User: The target is a TetR family transcriptional regulator from Nocardia: MRGNDSGSDPKSVMRLGFELAIVLLDATEAVATQALERLEVAAGDWARDGVPIDTVQHAIHRGVKVSLDRIDPTGERGCADRAFLVDMLDLLTSTVSRAYVAAIQDP

The starting nanobody, numbered sequentially along its chain, is: EVQLQASGGGLVQAGGSLRLSCAASGSDLLTLSMAWYRQSPGKERELVAKSFLFRPSYADSVKGRFTISNDAAKNTVDLQMNSLKPEDTAVYYCNANARVYRRGSAYTENVWGQGTQVTVSS

A model of the two together, with the target as the first chain:
Amino acid sequence: MRGNDSGSDPKSVMRLGFELAIVLLDATEAVATQALERLEVAAGDWARDGVPIDTVQHAIHRGVKVSLDRIDPTGERGCADRAFLVDMLDLLTSTVSRAYVAAIQDP
Amino acid sequence: EVQLQASGGGLVQAGGSLRLSCAASGSDLLTLSMAWYRQSPGKERELVAKSFLFRPSYADSVKGRFTISNDAAKNTVDLQMNSLKPEDTAVYYCNANARVYRRGSAYTENVWGQGTQVTVSS
């Protein structure tokens, strides 16, 4: 039994990316930091388990797209929330990339 | 190992403008927040403006006059200060909370830059 089976399959990766995008819209700094720490740990495990990095990056992009589609464009915060999610894509993908590089350097 | 480099301070007349800039450097880091604080002699350091995950917030005393902007890819934050008043005179400090990555691990580090003096004359 693998130690993190629920975190290594493609559906679990997609769910985490989606949940992070939604959680980070309204997160406090402490909650956001914890969420990013969990992503970093998971990405390290995915790298060591041989999960291709593009599988993870596709999941993050799909999660952000779903979140963008849920934003009410007529709401007061609509434009601000869209811009935030695009910037969040940069942060999430960068977090995964750095975790993958770190795991390769320290197998 | 994370370092912040602040610049842009100086002397300006009331009603004038200044732009402060702060860059975070260090290998394998991502910033979560970058902020500007200020401190006048005999007073405590106070938060002026903060960009947390690209969302700006401001102290009431500077709203409408100051604008924070950041570039997460470059790990920089700028503070555009307009309509300056003598009460804005202070040493300004940048601060960052950053994730630092090392050999399969990561940690959050809070870092302060050296201060830059802003003086607003009457």
């Amino acid at each position: 039994m693998r130690g993190n089976d629920s975190g290594s399959d493609p559906k679990s990766v997609m769910r985490l990316g989606f949940e992070l995008a939604i959680v980070l819209l309204d997160a406090t700094e402490a909650v956001a930091t914890q969420a990013l720490e969990r992503l970093e740990v998971a990405a390290g495990d995915w790298a060591r388990d041989g999960v291709p990095i593009d599988t993870v990056q596709h999941a993050i992009h799909r999660g952000v797209k779903v979140s963008l589609d849920r934003i009410d464009p007529t709401g007061e915060r609509g434009c601000a929330d869209r811009a935030f999610l695009v910037d969040m894509l940069d942060l999430l993908t960068s977090t995964v990339s750095r975790a993958y590089v770190a795991a390769i350097q320290d197998p | 190992e994370v370092q912040l480099q602040a610049s842009g301070g100086g002397l300006v007349q009331a009603g004038g403008s200044l732009r402060l800039s702060c860059a975070a450097s260090g290998s394998d880091l991502l910033t979560l927040s970058m902020a500007w604080y200020r401190q006048s002699p005999g007073k405590e350091r106070e938060l002026v403006a903060k960009s947390f995950l690209f969302r700006p917030s401001y102290a009431d005393s500077v709203k409408g006059r100051f604008t924070i902007s950041n570039d997460a890819a470059k790990n920089t934050v700028d503070l555009q200060m307009n309509s300056l008043k003598p009460e804005d005179t202070a040493v300004y400090y940048c601060n960052a909370n950053a994730r630092v990555y090392r050999r399969g691990s990561a940690y959050t580090e809070n870092v302060w830059g050296q201060g830059t003096q802003v003086t607003v004359s009457s």

Model: Everything said here about structures and binding comes from computational prediction, not measurement.

User: What do D28→W and F52→H do to the nanobody?

Model: Predicted binding is weaker. In the starting design, D28 in CDR1 forms a salt bridge with the target's R98, and F52 in CDR2 rests against the target's T28, E29 and A32. Tryptophan removes the charge, and histidine is smaller and more polar than phenylalanine. The variant cannot be placed reliably, so either loss could be responsible.

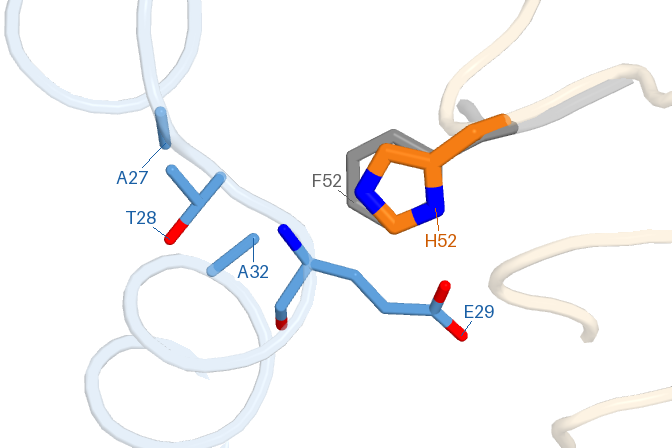
F52→H laid onto the earlier pose near target A27, T28, E29 and A32, with the old side chain gray, the new one orange and target residues blue. Only one of the repeated predictions is pictured each time, with dashes for its possible hydrogen bonds; a bond that most other predictions lack is treated as absent in the text.

User: What about F54→S, N97→A and R102→G?

Model: Predicted binding is much stronger, and this becomes the running best. F54 in CDR2 only leans on the target's D87, whereas serine hydrogen-bonds to D87 and to the backbone of target F84. A small hydroxyl plausibly suits that acidic spot better than a ring. In CDR3, A97 gives up a hydrogen bond to target E29, and position 102 has no stable contact before or after. No substitution can be credited alone.

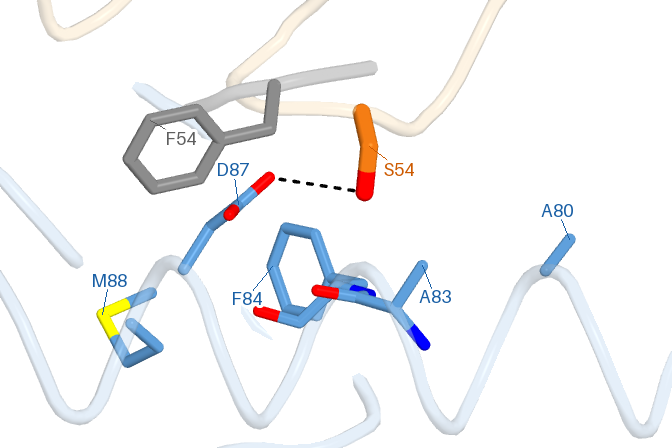
F54→S beside target A83, F84 and D87.

User: From there, how do L30→T, S54→F and A97→N fare?

Model: The design ranks lower. T30 trades leucine's packing on target L91 and S94 for a hydrogen bond to target R98. Restoring F54 removes serine's hydrogen bonds, a likely cost, while the restored N97 only grazes target E29.

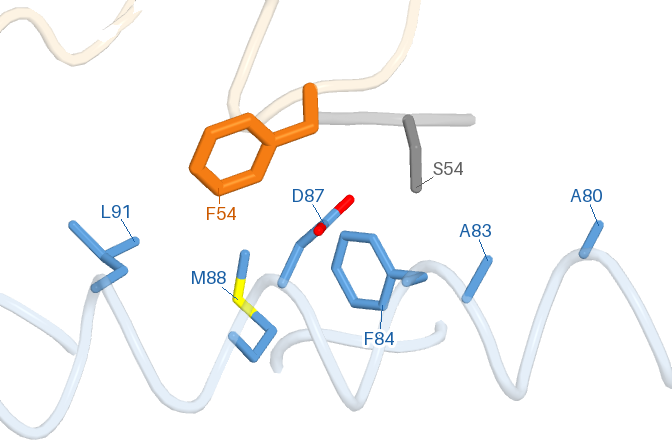
S54→F among target A83, F84, D87 and M88.

User: And R55→F with Y101→W?

Model: The pair is predicted to be very harmful. R55 in CDR2 forms a salt bridge with target D81, hydrogen-bonds to the backbone of L25 and lies against F84. Phenylalanine cannot supply those polar contacts. In CDR3, tryptophan enlarges a ring that sits against target E40 and R98. No dependable model of the complex emerges.

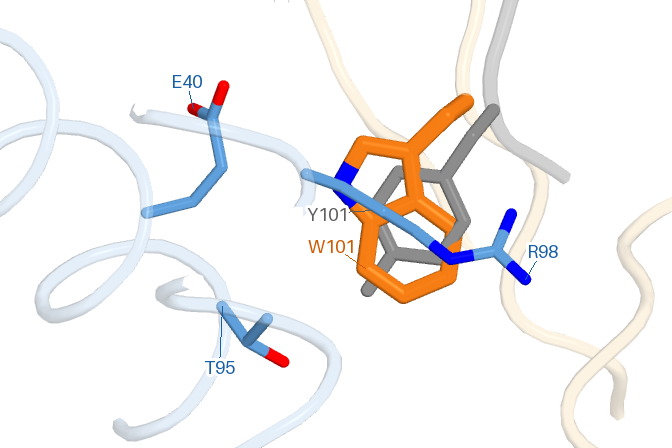
Y101→W near target E40, T95 and R98.

User: What happens with F52→Y, L53→Y and R55→I?

Model: The variant ranks far lower, with its position on the target uncertain. The binder's F52 and L53 both touch target F84, and L53 also reaches D87 and M88. Tyrosines bring hydroxyls into this largely hydrophobic patch, while isoleucine cannot pair with target D81. Any of these could hurt.

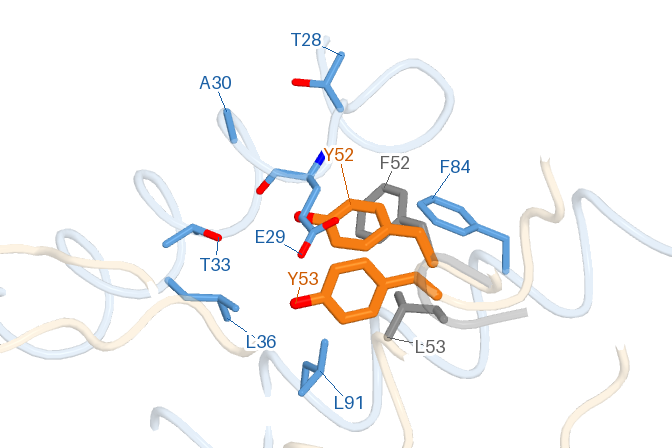
F52→Y and L53→Y laid onto the earlier pose near target T28, E29, F84 and L91.

User: How about L29→M and L30→V in CDR1?

Model: They are predicted to be helpful and join the running best. Position 29 makes no lasting contact either way, and V30 only brushes target L91, where leucine packs against L91 and S94. Nearby, the binder's L32 leaves target E29 for L36 and L91, and its T108 meets target T33. That repacking may be the benefit, since the substituted residues' own contacts do not explain it.

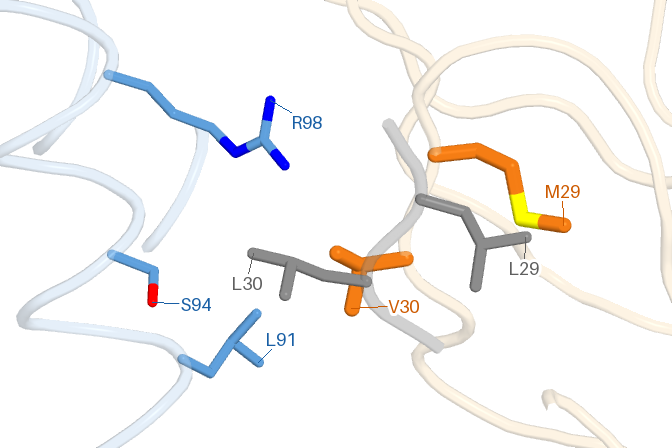
L30→V and L29→M near target L91, S94 and R98.

User: What is the effect of D28→Y, F52→G and R55→P?

Model: Predicted binding is much weaker. The substitutions remove the charges that pair with target R98 and D81, along with the ring lying on target T28, E29, A32 and F84. Glycine and proline may also reshape CDR2, though the model is too uncertain to show the new contacts.

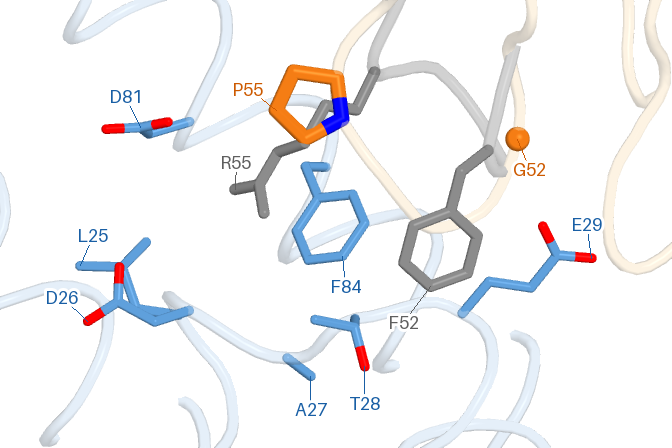
R55→P and F52→G laid onto the earlier pose near target L25, E29, D81 and F84.

User: And V30→Q, T31→V and T108→G?

Model: This design ranks higher and takes over as the running best. Where valine hardly reaches the target, Q30 packs against L91 and hydrogen-bonds to its backbone and to T95. Glutamine's length and amide tip seem well matched to this helix. Position 31 stays out of steady contact, and G108 loses the packing on target T33. Q30 is the likeliest contributor, but it is not tested alone.

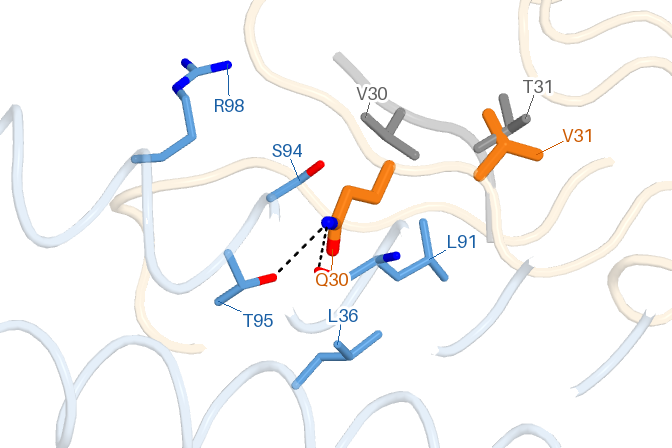
V30→Q and T31→V near target L91, S94 and T95.

User: What do S33→K, S54→M and Y101→N give?

Model: They give much weaker predicted binding and no trustworthy pose. In the running best, S33 in CDR1 hydrogen-bonds to target E29, and S54 to D87 and the backbone of A83. Longer side chains may not fit either spot, even though lysine's charge complements E29. Asparagine also removes the ring that covers target T95 and R98.

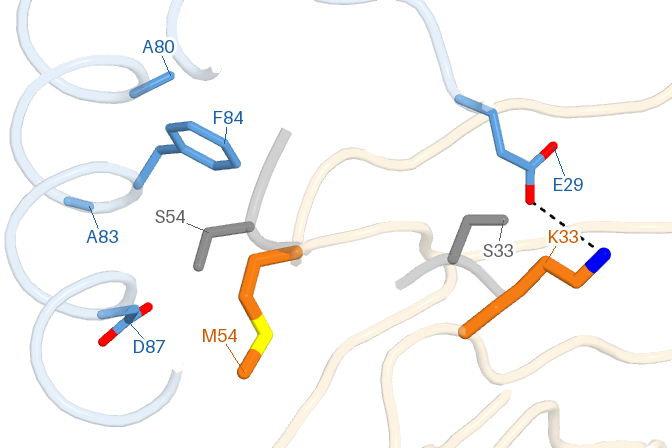
S54→M and S33→K near target E29, A83 and D87.

User: How does the design do with S54→N, R99→E and S105→N?

Model: It ranks far lower, and its placement is unresolved. R99 in CDR3 lies along target L36 and E37 and forms a salt bridge with E40, so glutamate would probably be repelled there. S54's hydrogen bonds are also at risk, while S105 has only a glancing contact with target E37 to lose.

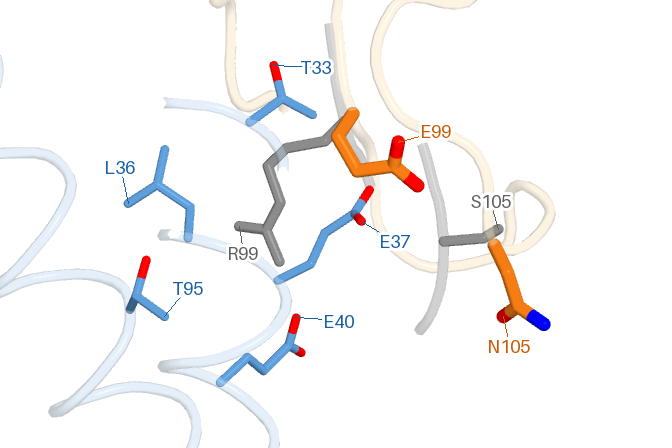
R99→E and S105→N laid onto the earlier pose near target L36, E37 and E40.

User: What about Q30→N, F52→Y and L53→F?

Model: Together they are predicted to be very harmful. The shorter N30 still touches target L91 but loses glutamine's hydrogen bonds. Y52 gains hydrogen bonds to the backbone of target A27 and T28 while leaving A32, and F53 keeps leucine's partners. The binder's S54 also loses its bond to target A83. New hydrogen bonds evidently do not guarantee a better prediction.

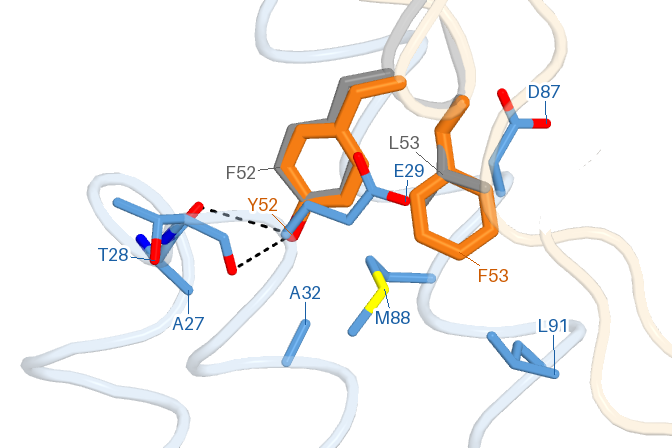
F52→Y and L53→F near target A27, T28, M88 and L91.

User: And S33→Y, L53→V and R55→H?

Model: Predicted binding is far weaker, with no reliable arrangement of the two proteins. Tyrosine may crowd the place where S33 meets target E29. Valine has less reach toward target F84, M88 and L91 than leucine, and histidine, short and mostly neutral, is probably a poor partner for target D81.

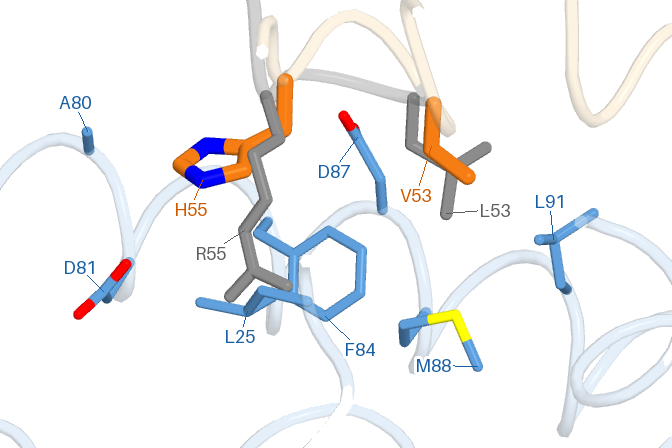
L53→V and R55→H near target D81, F84, M88 and L91.

User: Do L32→I and S54→L change much?

Model: Yes, the design ranks much lower. L32 in CDR1 nestles against target A32, T33 and L36, whereas isoleucine, branched closer to the backbone, only skims the surface. L54 touches target A83 and D87 without serine's hydrogen bonds. Both positions appear to lose fit.

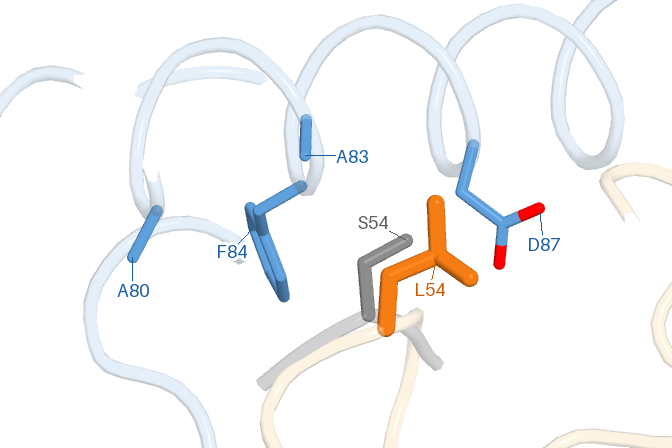
S54→L beside target A83, F84 and D87.

User: What comes of D28→N, S54→D and G102→W?

Model: The combination is predicted to be strongly harmful. Neutral N28 loses the salt bridge to target R98. D54 replaces serine's hydrogen bonds with a negative charge close to target D87, probably a repulsion. W102 loses the backbone hydrogen bond that G102 makes to target E40 in the running best.

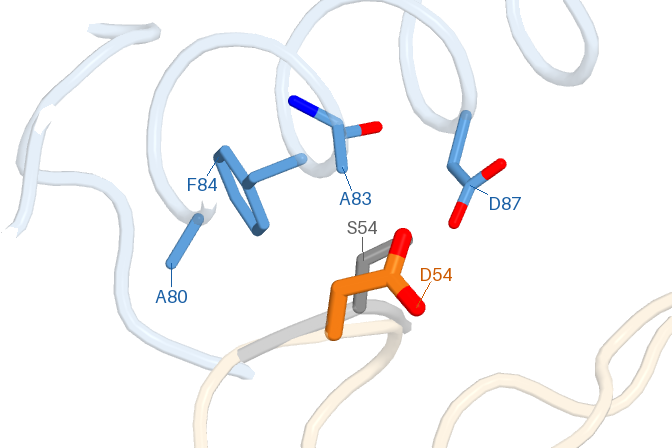
S54→D beside target A83, F84 and D87.

User: And D28→H with S54→N?

Model: Predicted binding is again much weaker. H28 has no stable contact in place of the salt bridge to target R98, and N54 scarcely meets target D87, so polarity alone seems insufficient there. The binder's Q30 also shifts its hydrogen bonding from target L91 and T95 to S94, and its R99 comes near the like-charged target R98.

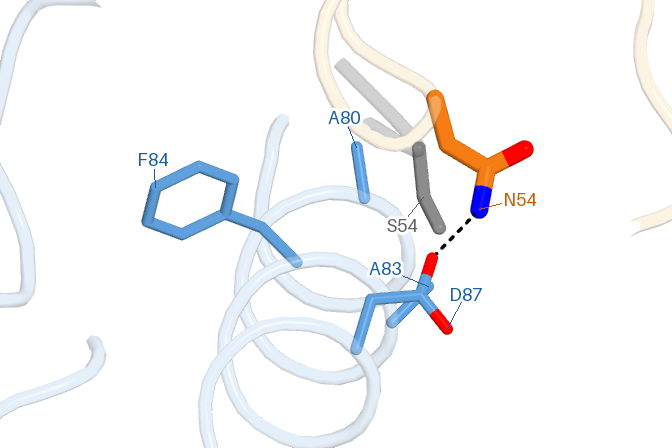
S54→N beside target A83, F84 and D87.

User: How do L53→Y, Y101→F and S105→Q turn out?

Model: The result ranks far below the running best. Y53 touches the same target residues as leucine, F101 keeps target R98 but loses T95, and Q105 no longer reaches target E37. The binder's L32 slips off target A32 and L36, and S54 loses its bond to A83. The larger ring at 53 may displace its neighbours, but the contacts do not settle the cause.

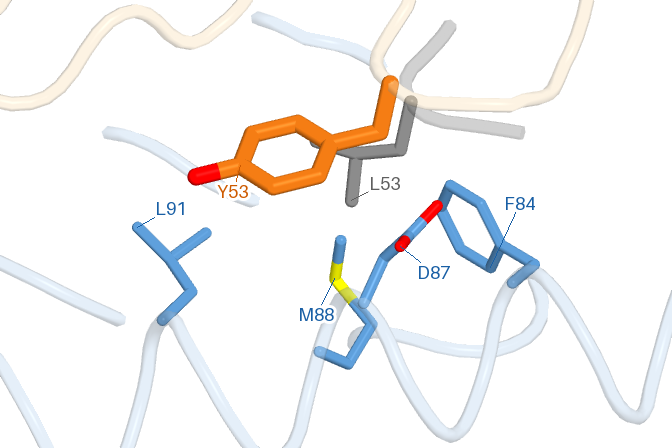
L53→Y among target F84, D87, M88 and L91.

User: What about M29→L, Q30→T and S54→F?

Model: These are predicted to be very harmful, and the complex cannot be modelled with confidence. M29 has no steady contact to lose. Threonine is probably too short for glutamine's bonds to target L91 and T95, and phenylalanine lacks serine's hydroxyl for the site at target A83 and D87.

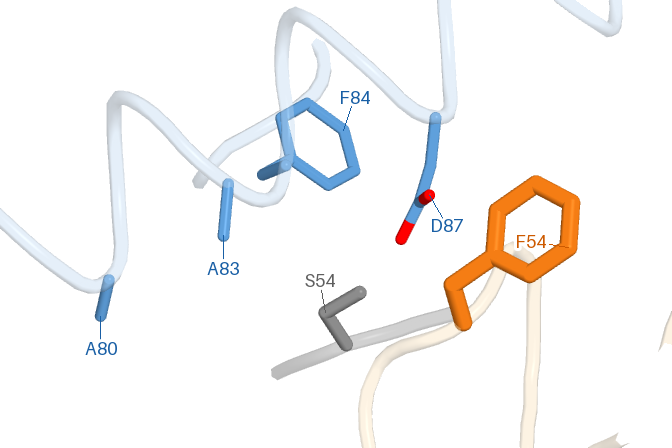
S54→F near target A83, F84 and D87.

User: And F52→Y with R55→Y?

Model: Predicted binding is much weaker, and the pose is uncertain. Y52 adds a hydroxyl to the ring packed between target A32 and F84, and Y55 gives up the charge that pairs with target D81. Tyrosine at 52 still allows a pose in another variant, so losing the arginine is a reasonable suspect.

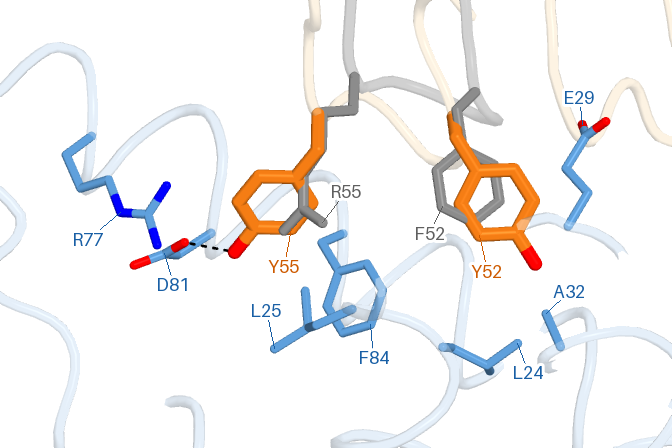
R55→Y and F52→Y near target L25, E29, D81 and F84.

User: Which design is best overall, and what does this target want?

Model: The best carries L29→M, L30→Q, T31→V, F54→S, N97→A, R102→G and T108→G. It ranks far above the start and has a confidently predicted interface.

Its sequence is: EVQLQASGGGLVQAGGSLRLSCAASGSDMQVLSMAWYRQSPGKERELVAKSFLSRPSYADSVKGRFTISNDAAKNTVDLQMNSLKPEDTAVYYCNAAARVYGRGSAYGENVWGQGTQVTVSS

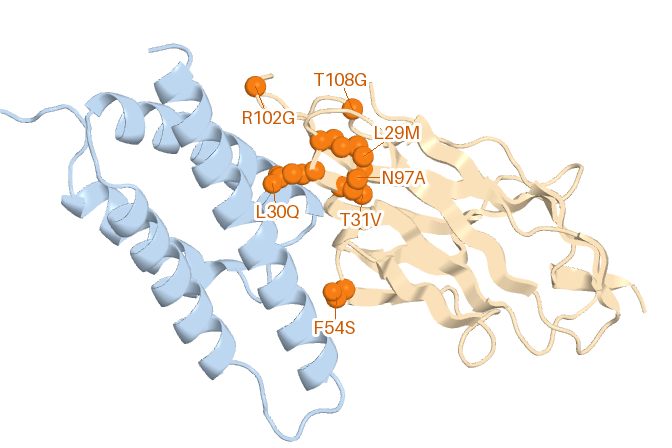
The final complex, with the target pale blue, the binder pale orange and side chains that differ from the start as orange spheres.

The predictions favor hydrophobic packing surrounded by matched polar contacts, though substitutions always come in groups, so each preference is an inference. The binder's F52 and L53 cover the patch around target F84, and its L32 fits against target A32, T33 and L36. Position 54 favors a small serine beside target A83 and D87, and position 30 a glutamine long enough to bond with target L91 and T95.

Charges are best kept complementary: binder D28 with target R98, K50 with E29, R55 with D81, and R99 with E40. The binder's S33 also bonds to target E29, its Y101 lies over target T95 and R98, and the backbone at G102 and A106 holds CDR3 to target E40 and E37.

The predictions argue against larger side chains at binder positions 33 and 54, aromatic rings at 53, replacements for F52 or R55, loss of the charge at 28, and acidic residues facing the target's D87 or E40.